A lone arginine on a helix stood out in a site otherwise made of loops, where small and nonpolar residues lay alongside a histidine and an asparagine. The site belonged to a RidA family protein from a Chloroflexota bacterium.

Target sequence: MEKKVIVPPGIDPSTMPYSPGVQAGNTLFASGALGVRDGALVGNDIVSQARQAMENLGAVLAAAGTSWDRVVKVNCYLVHPDRDFAGWNEVFREYFAENPPARTTVGATLPLAGALIEVDITAIV

The binder was a 63-residue miniprotein with two helices joined by a loop.

Starting binder sequence: GKVTEAEYKAAKKEEARLIKLLNKIQFKTGIPVAPSSPLYAEHRRLKKQFDAAEAKIAKYEAQ

Computed backbone of the complex, before any changes:
């Protein structure tokens, strides 16, 4: 089974100690994405950050030649789960209407100050 | 004692300021900020201030 690094356009992989995505055979594993654009958090609210995190994962999916309907697992890490679970669900439903992927959502401390959410995905290529 | 509304508003403003500073460091270094980075000590100092502001905000919101 071959391992292939997946890097979206506009990302310099030398700036990070990990890959944006890795394909092992026909399965894509995306690194956790944050609600960051142009080196900054996009806002202070869960919906803005979740949408941007999903946009960032979408770039990894596209770079791998796959799409949202081929996602099989979503992991989500919320800094304030009691407060932000509903907003996360709102964004999740925008991406997954029929046959949604398996999902885990838990509370966590995140490494970027002000980040409210981190999301990773597993997809079939 | 309780956190006042004035203290809460000040903590929210401080949090926003600290987020900008912390993100600027992490944009330069990547995530996480390595202990070998010349910006590591500054990042740690700002993170402590951010955590203090967050604690005050959380206390007010739980009242």
């Amino acid at each position: 089974m071959e391992k292939k690094v997946i890097v979206p356009p506009g990302i310099d992989p030398s700036t990070m100690p990990y890959s944006p995505g890795v394909q092992a055979g026909n399965t894509l594993f995306a690194s956790g994405a944050l609600g960051v654009r142009d080196g900054a958090l996009v806002g202070n609210d869960i919906v803005s950050q979740a949408r941007q995190a999903m946009e960032n994962l979408g770039a990894v999916l596209a770079a791998a030649g796959t799409s949202w309907d081929r996602v099989v697992k979503v992991n989500c890490y919320l800094v304030h789960p009691d407060r932000d679970f509903a907003g996360w669900n709102e964004v999740f439903r925008e991406y997954f209407a029929e046959n949604p992927p398996a999902r885990t959502t838990v509370g966590a401390t995140l490494p970027l100050a002000g980040a409210l959410i981190e999301v990773d995905i597993t997809a079939i290529v | 004692g309780k956190v006042t509304e004035a203290e809460y508003k000040a903590a929210k403003k401080e949090e926003a300021r600290l987020i900008k500073l912390l993100n600027k460091i992490q944009f330069k270094t990547g995530i996480p900020v390595a202990p070998s980075s010349p910006l590591y000590a500054e990042h740690r100092r700002l993170k402590k201030q951010f955590d203090a502001a967050e604690a005050k905000i959380a206390k007010y919101e739980a009242q």

All structures and binding effects described here were computed, not measured in a laboratory. Each round made changes to the best binder so far, called the template, and was compared with it. The first template was the starting design, which the prediction could not place reliably on the target.

## Round 1: Positions 19 and 50

Ile19Leu reshaped a nonpolar side chain in the binder's first helix, and Phe50Gln replaced a ring with an amide in the second. Neither original residue had an established partner. The pair was predicted to weaken binding. The variant also lacked a reliable pose, so no contact explained the loss.

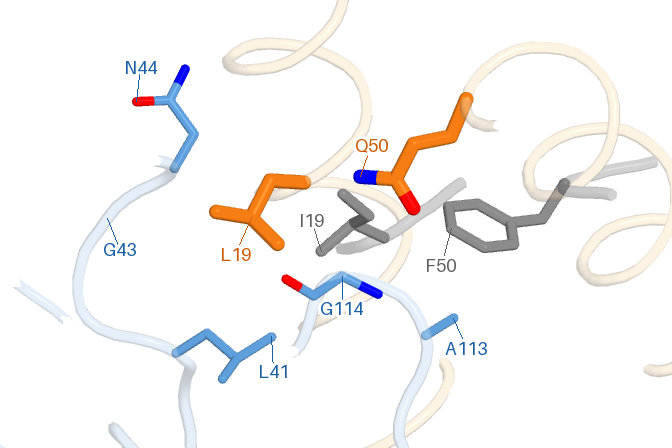
Ile19Leu and Phe50Gln near target Leu41, Asn44 and Gly114, with old side chains in gray, new ones in orange and target residues in blue. Throughout, dashed lines are the polar contacts of just the one model drawn; the text counts only contacts that most of the models share.

## Round 2: Positions 27 and 50

Phe27Tyr added a hydroxyl to a ring in the first helix, while Phe50Leu made the second site aliphatic. What either phenylalanine touched was unknown. This variant came out behind in the prediction, and its placement remained uncertain.

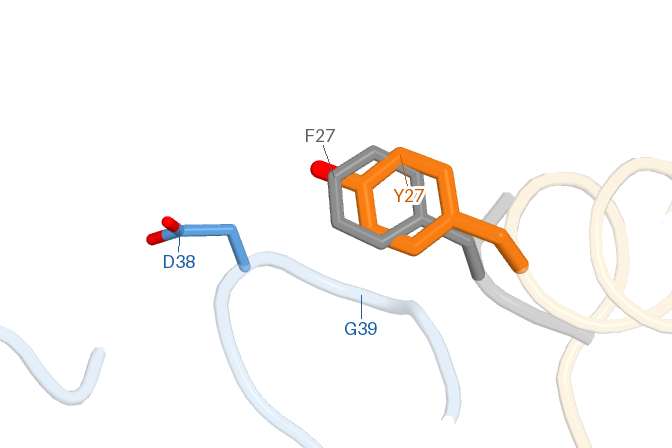
Phe27Tyr beside target Asp38 and Gly39.

## Round 3: Positions 19 and 27

Ile19Val shortened a branched side chain and was combined with Phe27Tyr, again at positions without known contacts. Predicted affinity decreased. With no dependable pose, the cost could not be traced to either change.

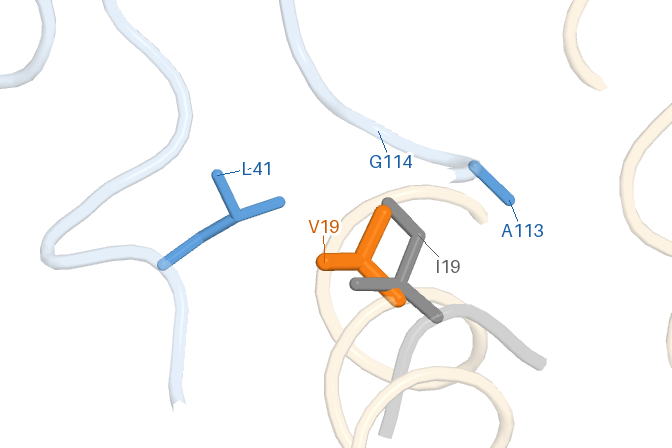
Ile19Val near target Leu41, Ala113 and Gly114.

## Round 4: Position 26

Gln26His exchanged a flexible amide in the first helix, as yet without a defined partner, for an imidazole ring. The change was computed to be unfavorable. Histidine can also form hydrogen bonds, but the binder remained too poorly placed to show any.

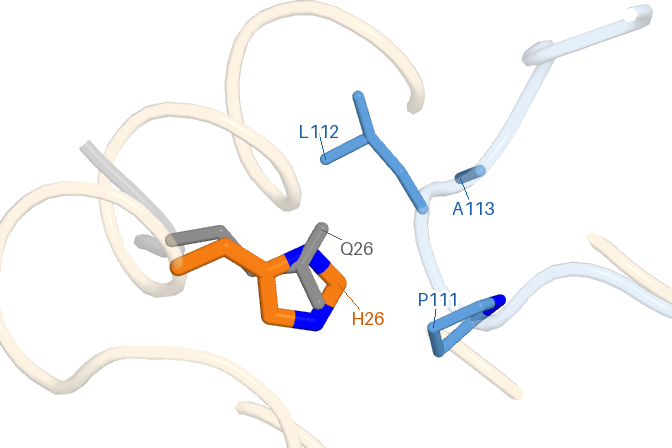
Gln26His beside target Pro111, Leu112 and Ala113.

## Round 5: Positions 23, 26 and 54

Asn23His and Gln26His put rings on neighboring turns of the first helix, and Glu54Lys reversed a charge in the second. None of the old residues had trustworthy contacts. The combination was inferior by the score and yielded no interpretable interface.

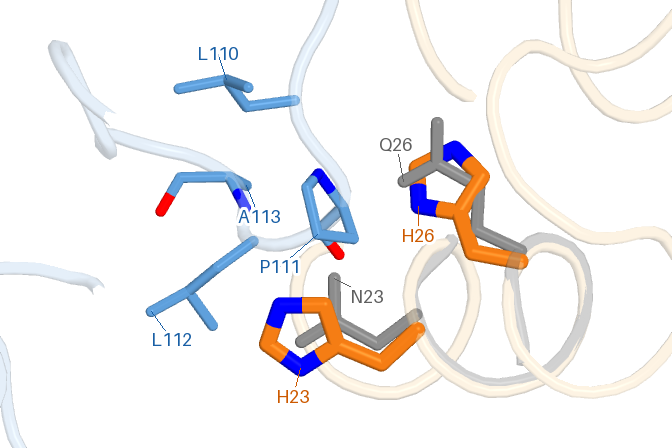
Asn23His and Gln26His in superposition, near target Leu110, Pro111, Leu112 and Ala113.

## Round 6: Positions 19, 26 and 54

Ile19His made a nonpolar position polar, Gln26Leu did the opposite, and Glu54Asn removed a charge, all at sites whose partners were undefined. Together they were predicted to weaken binding. The pose stayed unresolved, as did the cause.

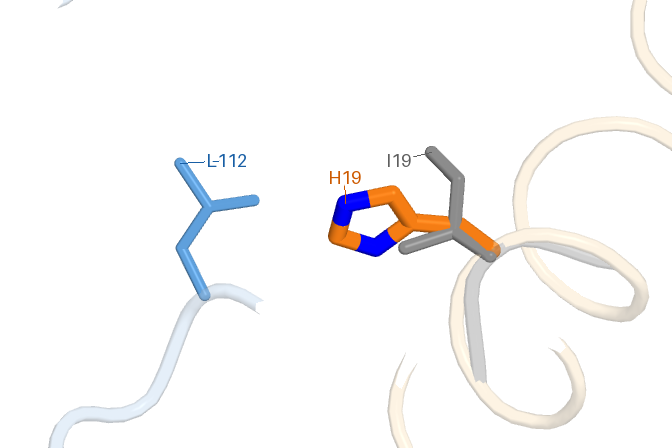
Ile19His in superposition, near target Leu112.

## Round 7: Position 50

Phe50Ile replaced the second-helix ring, still without an assigned contact, with a branched aliphatic group. The prediction put it behind the template. Isoleucine may have suited the helix less well, although no reliable complex was available to support an explanation.

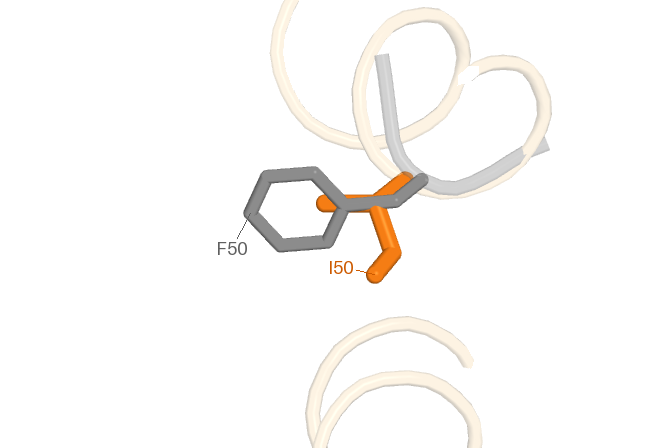
Phe50Ile in superposition, with no target residue close enough to draw.

## Round 8: Positions 19 and 27

Ile19Lys introduced a positive charge alongside Phe27Tyr, with the partners of both old residues still unknown. Predicted affinity fell, and no convincing pose emerged. Phe27Tyr had appeared only in losing combinations, but never alone, so its own effect remained open.

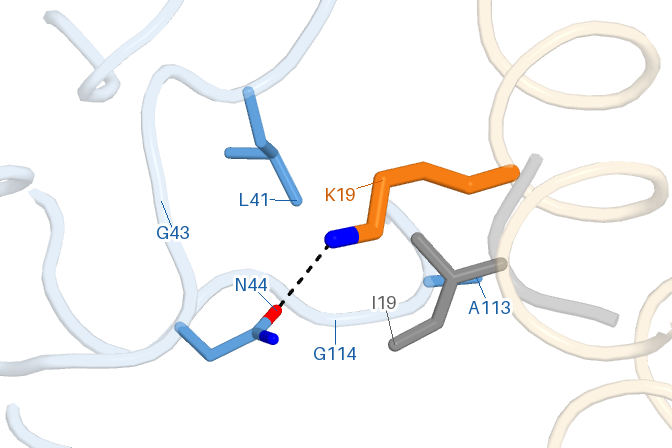
Ile19Lys near target Leu41, Gly43, Asn44 and Gly114.

## Round 9: Positions 11 and 26

Ala11Leu and Gln26Phe placed larger nonpolar groups at two first-helix positions that had no established contacts. Predicted affinity was essentially unchanged, and the starting design remained the template. This variant did adopt a definite pose, with binder Phe26 against target Pro111 and Leu112, while binder Leu11 made no consistent contact. The ring had found a nonpolar surface, but without a net computed benefit.

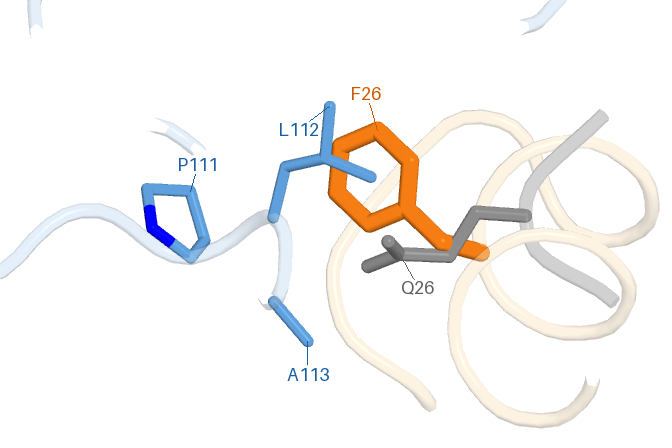
Gln26Phe beside target Pro111, Leu112 and Ala113.

## Round 10: Positions 31 and 58

Ile31Met lengthened a side chain in the binder's loop, and Ala58Leu enlarged one in the second helix. Neither old residue had a known partner. The pair was predicted to strengthen binding and became the template.

In a now well-defined pose, binder Met31 rested on target Pro111 and binder Leu58 on target His80. Longer nonpolar side chains plausibly reached these rings more easily, though the share of each change could not be separated.

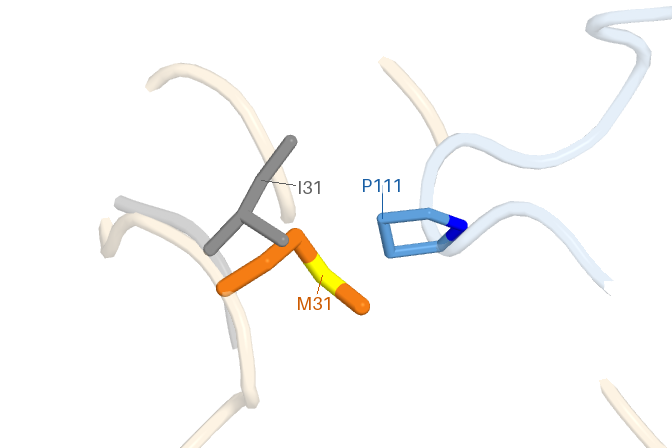
Ile31Met in superposition, beside target Pro111.

## Round 11: Positions 22, 26 and 58

Leu22Ser, Gln26His and Leu58Met altered both helices. Binder Leu22 had lain against target Ala113, and binder Leu58 against target His80. Binder Gln26 had touched target Leu112 and hydrogen-bonded to the backbone of Pro111 and Ala113.

The set was computed to be strongly unfavorable, and the defined pose disappeared. Serine offered little nonpolar surface, and histidine may have misplaced the hydrogen-bonding groups, but any of the changes could have contributed.

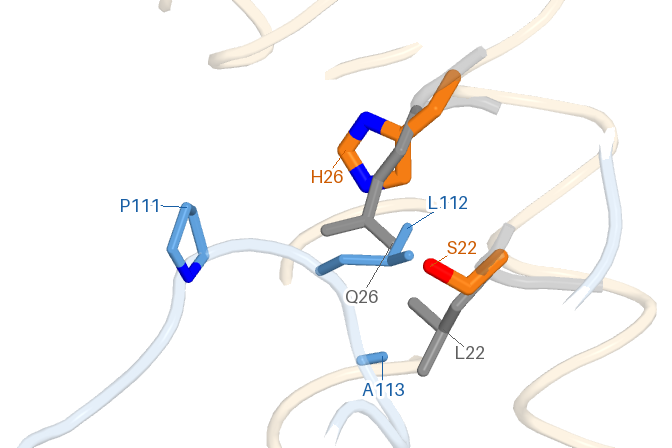
Gln26His and Leu22Ser in superposition, near target Pro111, Leu112 and Ala113.

## Round 12: Positions 23 and 61

Asn23Glu replaced a binder amide that touched target Leu112 and hydrogen-bonded to the Ala113 backbone. Glu61Trp removed the second-helix carboxylate that formed a salt bridge with target Arg83.

Predicted affinity decreased sharply, and the binder could no longer be placed reliably. Glutamate lacked asparagine's side-chain hydrogen-bond donor, and tryptophan could not pair charges with arginine. Either loss might have been responsible.

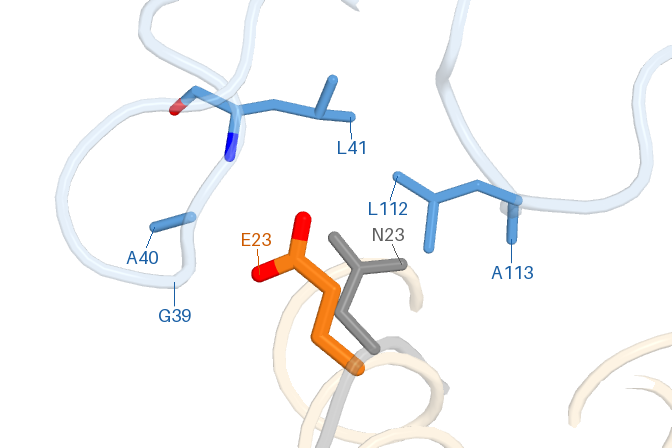
Asn23Glu in superposition, among target Gly39, Ala40, Leu41, Leu112 and Ala113.

## Round 13: Positions 26 and 58

Gln26Tyr put a large ring where the binder had hydrogen-bonded to the backbone of target Pro111 and Ala113. Leu58Gln made the contact with target His80 polar. The variant came out far behind in the prediction, with no settled pose. Disturbing contacts on both helices at once may have left too little to orient the binder.

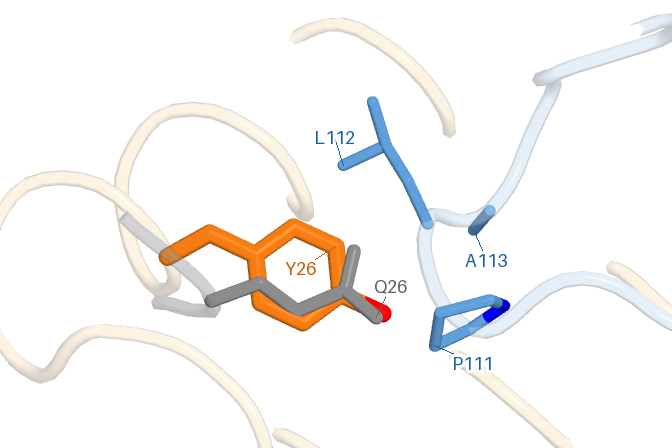
Gln26Tyr beside target Pro111, Leu112 and Ala113.

## Round 14: Position 54

Glu54Leu removed a binder carboxylate whose residue both leaned on target His80 and hydrogen-bonded to it. This single change was predicted to weaken binding, and the pose became uncertain. Leucine could offer packing but no side-chain hydrogen bond, suggesting that polarity mattered here.

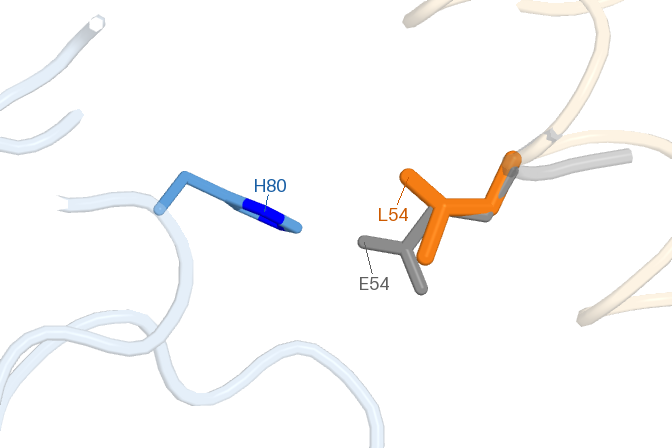
Glu54Leu beside target His80.

## Round 15: Positions 12 and 26

Lys12Gln neutralized a first-helix residue with no consistent target contact. Gln26Glu charged the residue that touched target Leu112 and bonded to the backbone of Pro111 and Ala113. The result was superior by the score, and both changes were carried forward.

Binder Gln12 remained without a steady partner. Binder Glu26 kept the Leu112 contact and the Ala113 hydrogen bond but lost the bond to Pro111. Its similar shape probably preserved the fit, yet the contacts did not explain the gain.

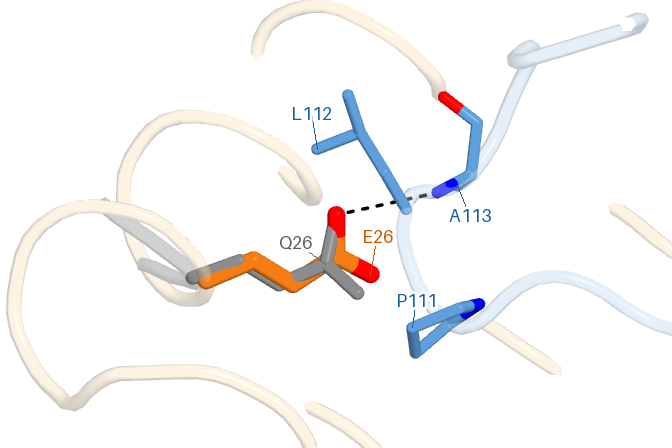
Gln26Glu beside target Pro111, Leu112 and Ala113.

## Round 16: Positions 27 and 61

Phe27Trp enlarged a binder ring that nestled against target Val36, Gly39 and Leu112. Glu61Arg reversed the charge paired with target Arg83. The combination was predicted to weaken binding greatly, and no reliable pose survived. Repulsion between the arginines and crowding by the indole were both plausible causes.

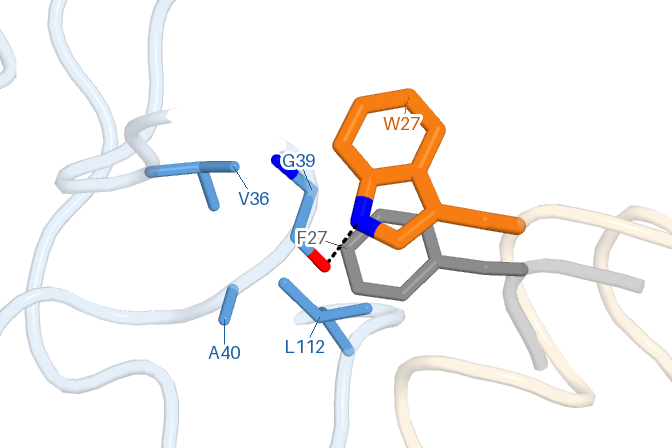
Phe27Trp among target Val36, Gly39, Ala40 and Leu112.

## Round 17: Position 16

Ala16Phe put an aromatic ring on the first helix, where alanine had made no consistent contact. Predicted affinity increased greatly, and the variant became the template.

Binder Phe16 spread across target Val42, Gly43 and Asn44. The binder's Gln12 backbone and Glu15 gained hydrogen bonds to target Asn44, and its Ile19 met target Leu41, although its Glu54 no longer packed against target His80. Because glycine leaves the backbone exposed, a large side chain could lie close to this loop. The ring probably filled a gap there and settled the neighboring helix turns.

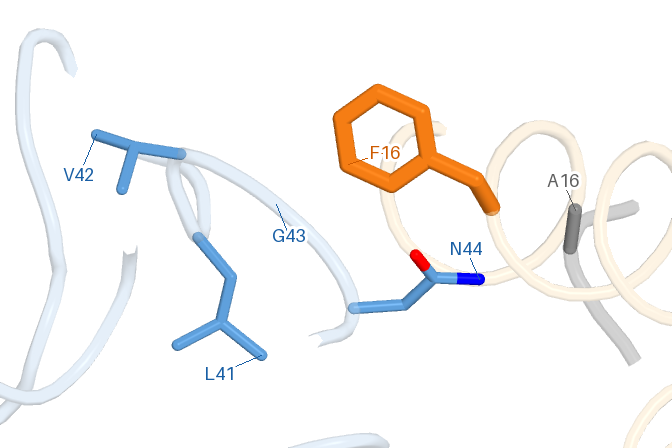
Ala16Phe beside target Leu41, Val42, Gly43 and Asn44.

## Round 18: Positions 12, 16 and 31

Gln12Lys restored the original residue at a position whose backbone bonded to target Asn44. Phe16Met replaced the ring covering target Val42 through Asn44, and Met31Tyr replaced a side chain that by now only grazed target Pro111 and Leu112. The three were computed to be favorable together and were kept.

Binder Lys12 retained its backbone bond and added a hydrogen bond to the target's Asn44 backbone. Binder Met16 gave up target Val42 but still covered Gly43 and Asn44, while binder Tyr31 packed against target Pro111 and Leu112. The added bond and the fuller loop contact may have accounted for the gain, but no change was isolated.

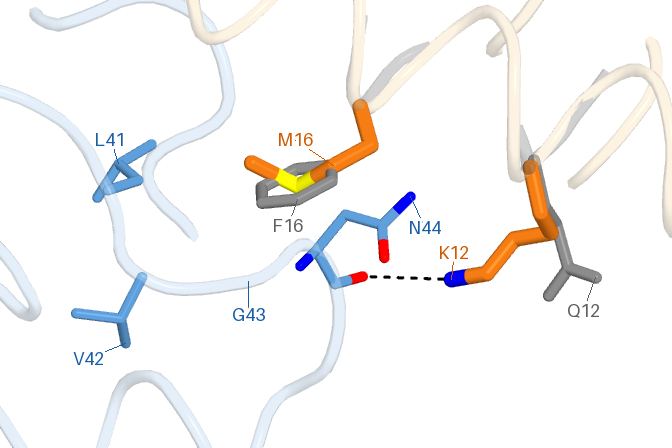
Phe16Met and Gln12Lys near target Leu41, Val42, Gly43 and Asn44.

## Round 19: Positions 31 and 54

Tyr31Phe removed the hydroxyl from the binder ring lying on target Pro111 and Leu112. Glu54Arg reversed the charge of the residue hydrogen-bonded to target His80. The variant was inferior by the score, and the template was retained.

Binder Phe31 kept its partners and added target Leu34, Arg54 still bonded to target His80, and binder Ile19 reached target Asn44. However, binder Leu58 lost its contact with that histidine. The longer arginine may have disturbed this packing, though the missing hydroxyl could also have mattered. More contacts had not meant higher predicted affinity.

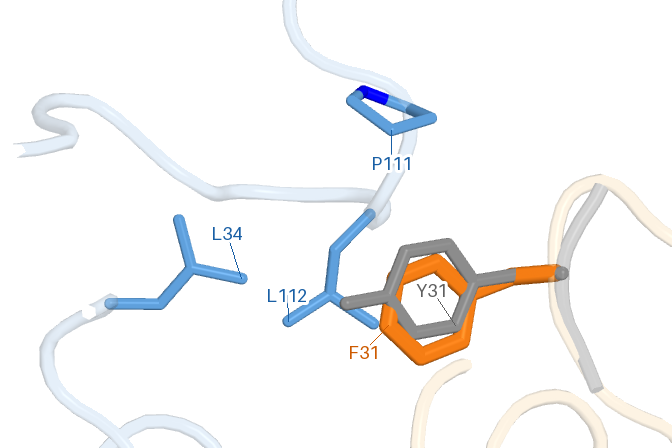
Tyr31Phe beside target Leu34, Pro111 and Leu112.

## The resulting design

The best design was that of round 18. It differed from the start by Ala16Met, Gln26Glu, Ile31Tyr and Ala58Leu, came out far ahead of it in the prediction, and had a confidently modelled interface.

Final binder sequence: GKVTEAEYKAAKKEEMRLIKLLNKIEFKTGYPVAPSSPLYAEHRRLKKQFDAAEAKILKYEAQ

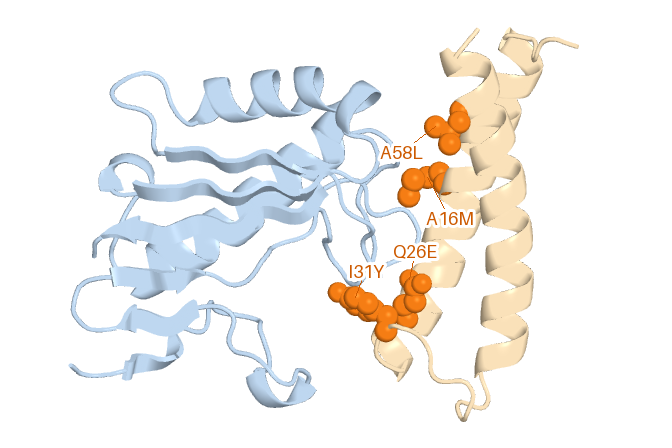
The final complex, with the target in pale blue, the binder in pale orange and side chains that differ from the start as orange spheres.

The predictions favored a first helix lying along two target loops. At target Gly43 and Asn44, they favored a large nonpolar side chain at binder position 16, either phenylalanine or methionine, accompanied by hydrogen bonds from Lys12 and Glu15. Binder Ile19 touched target Leu41 and Gly114.

Along target Pro111 through Ala113, the favored design combined nonpolar packing from binder Leu22 and Tyr31 with compact polar groups, Asn23 and Glu26, that bonded to exposed backbone. Binder Asn23 also reached the backbone of target Leu41, and binder Phe27 fitted against target Val36, Gly39 and Leu112.

On the second helix, the predictions favored glutamate at binder position 54 and leucine at 58 against target His80, with an acid at 61 facing target Arg83. Binder Phe50 rested on target Gly114.

The clearest things to avoid were a side chain too short to reach the target at position 16 and a nonpolar one at 54. Rings at 26 never gave a predicted improvement. Shrinking Leu22, charging Asn23, enlarging Phe27, replacing Leu58 and removing the acid at 61 all accompanied large computed losses, although each was tested only in combination.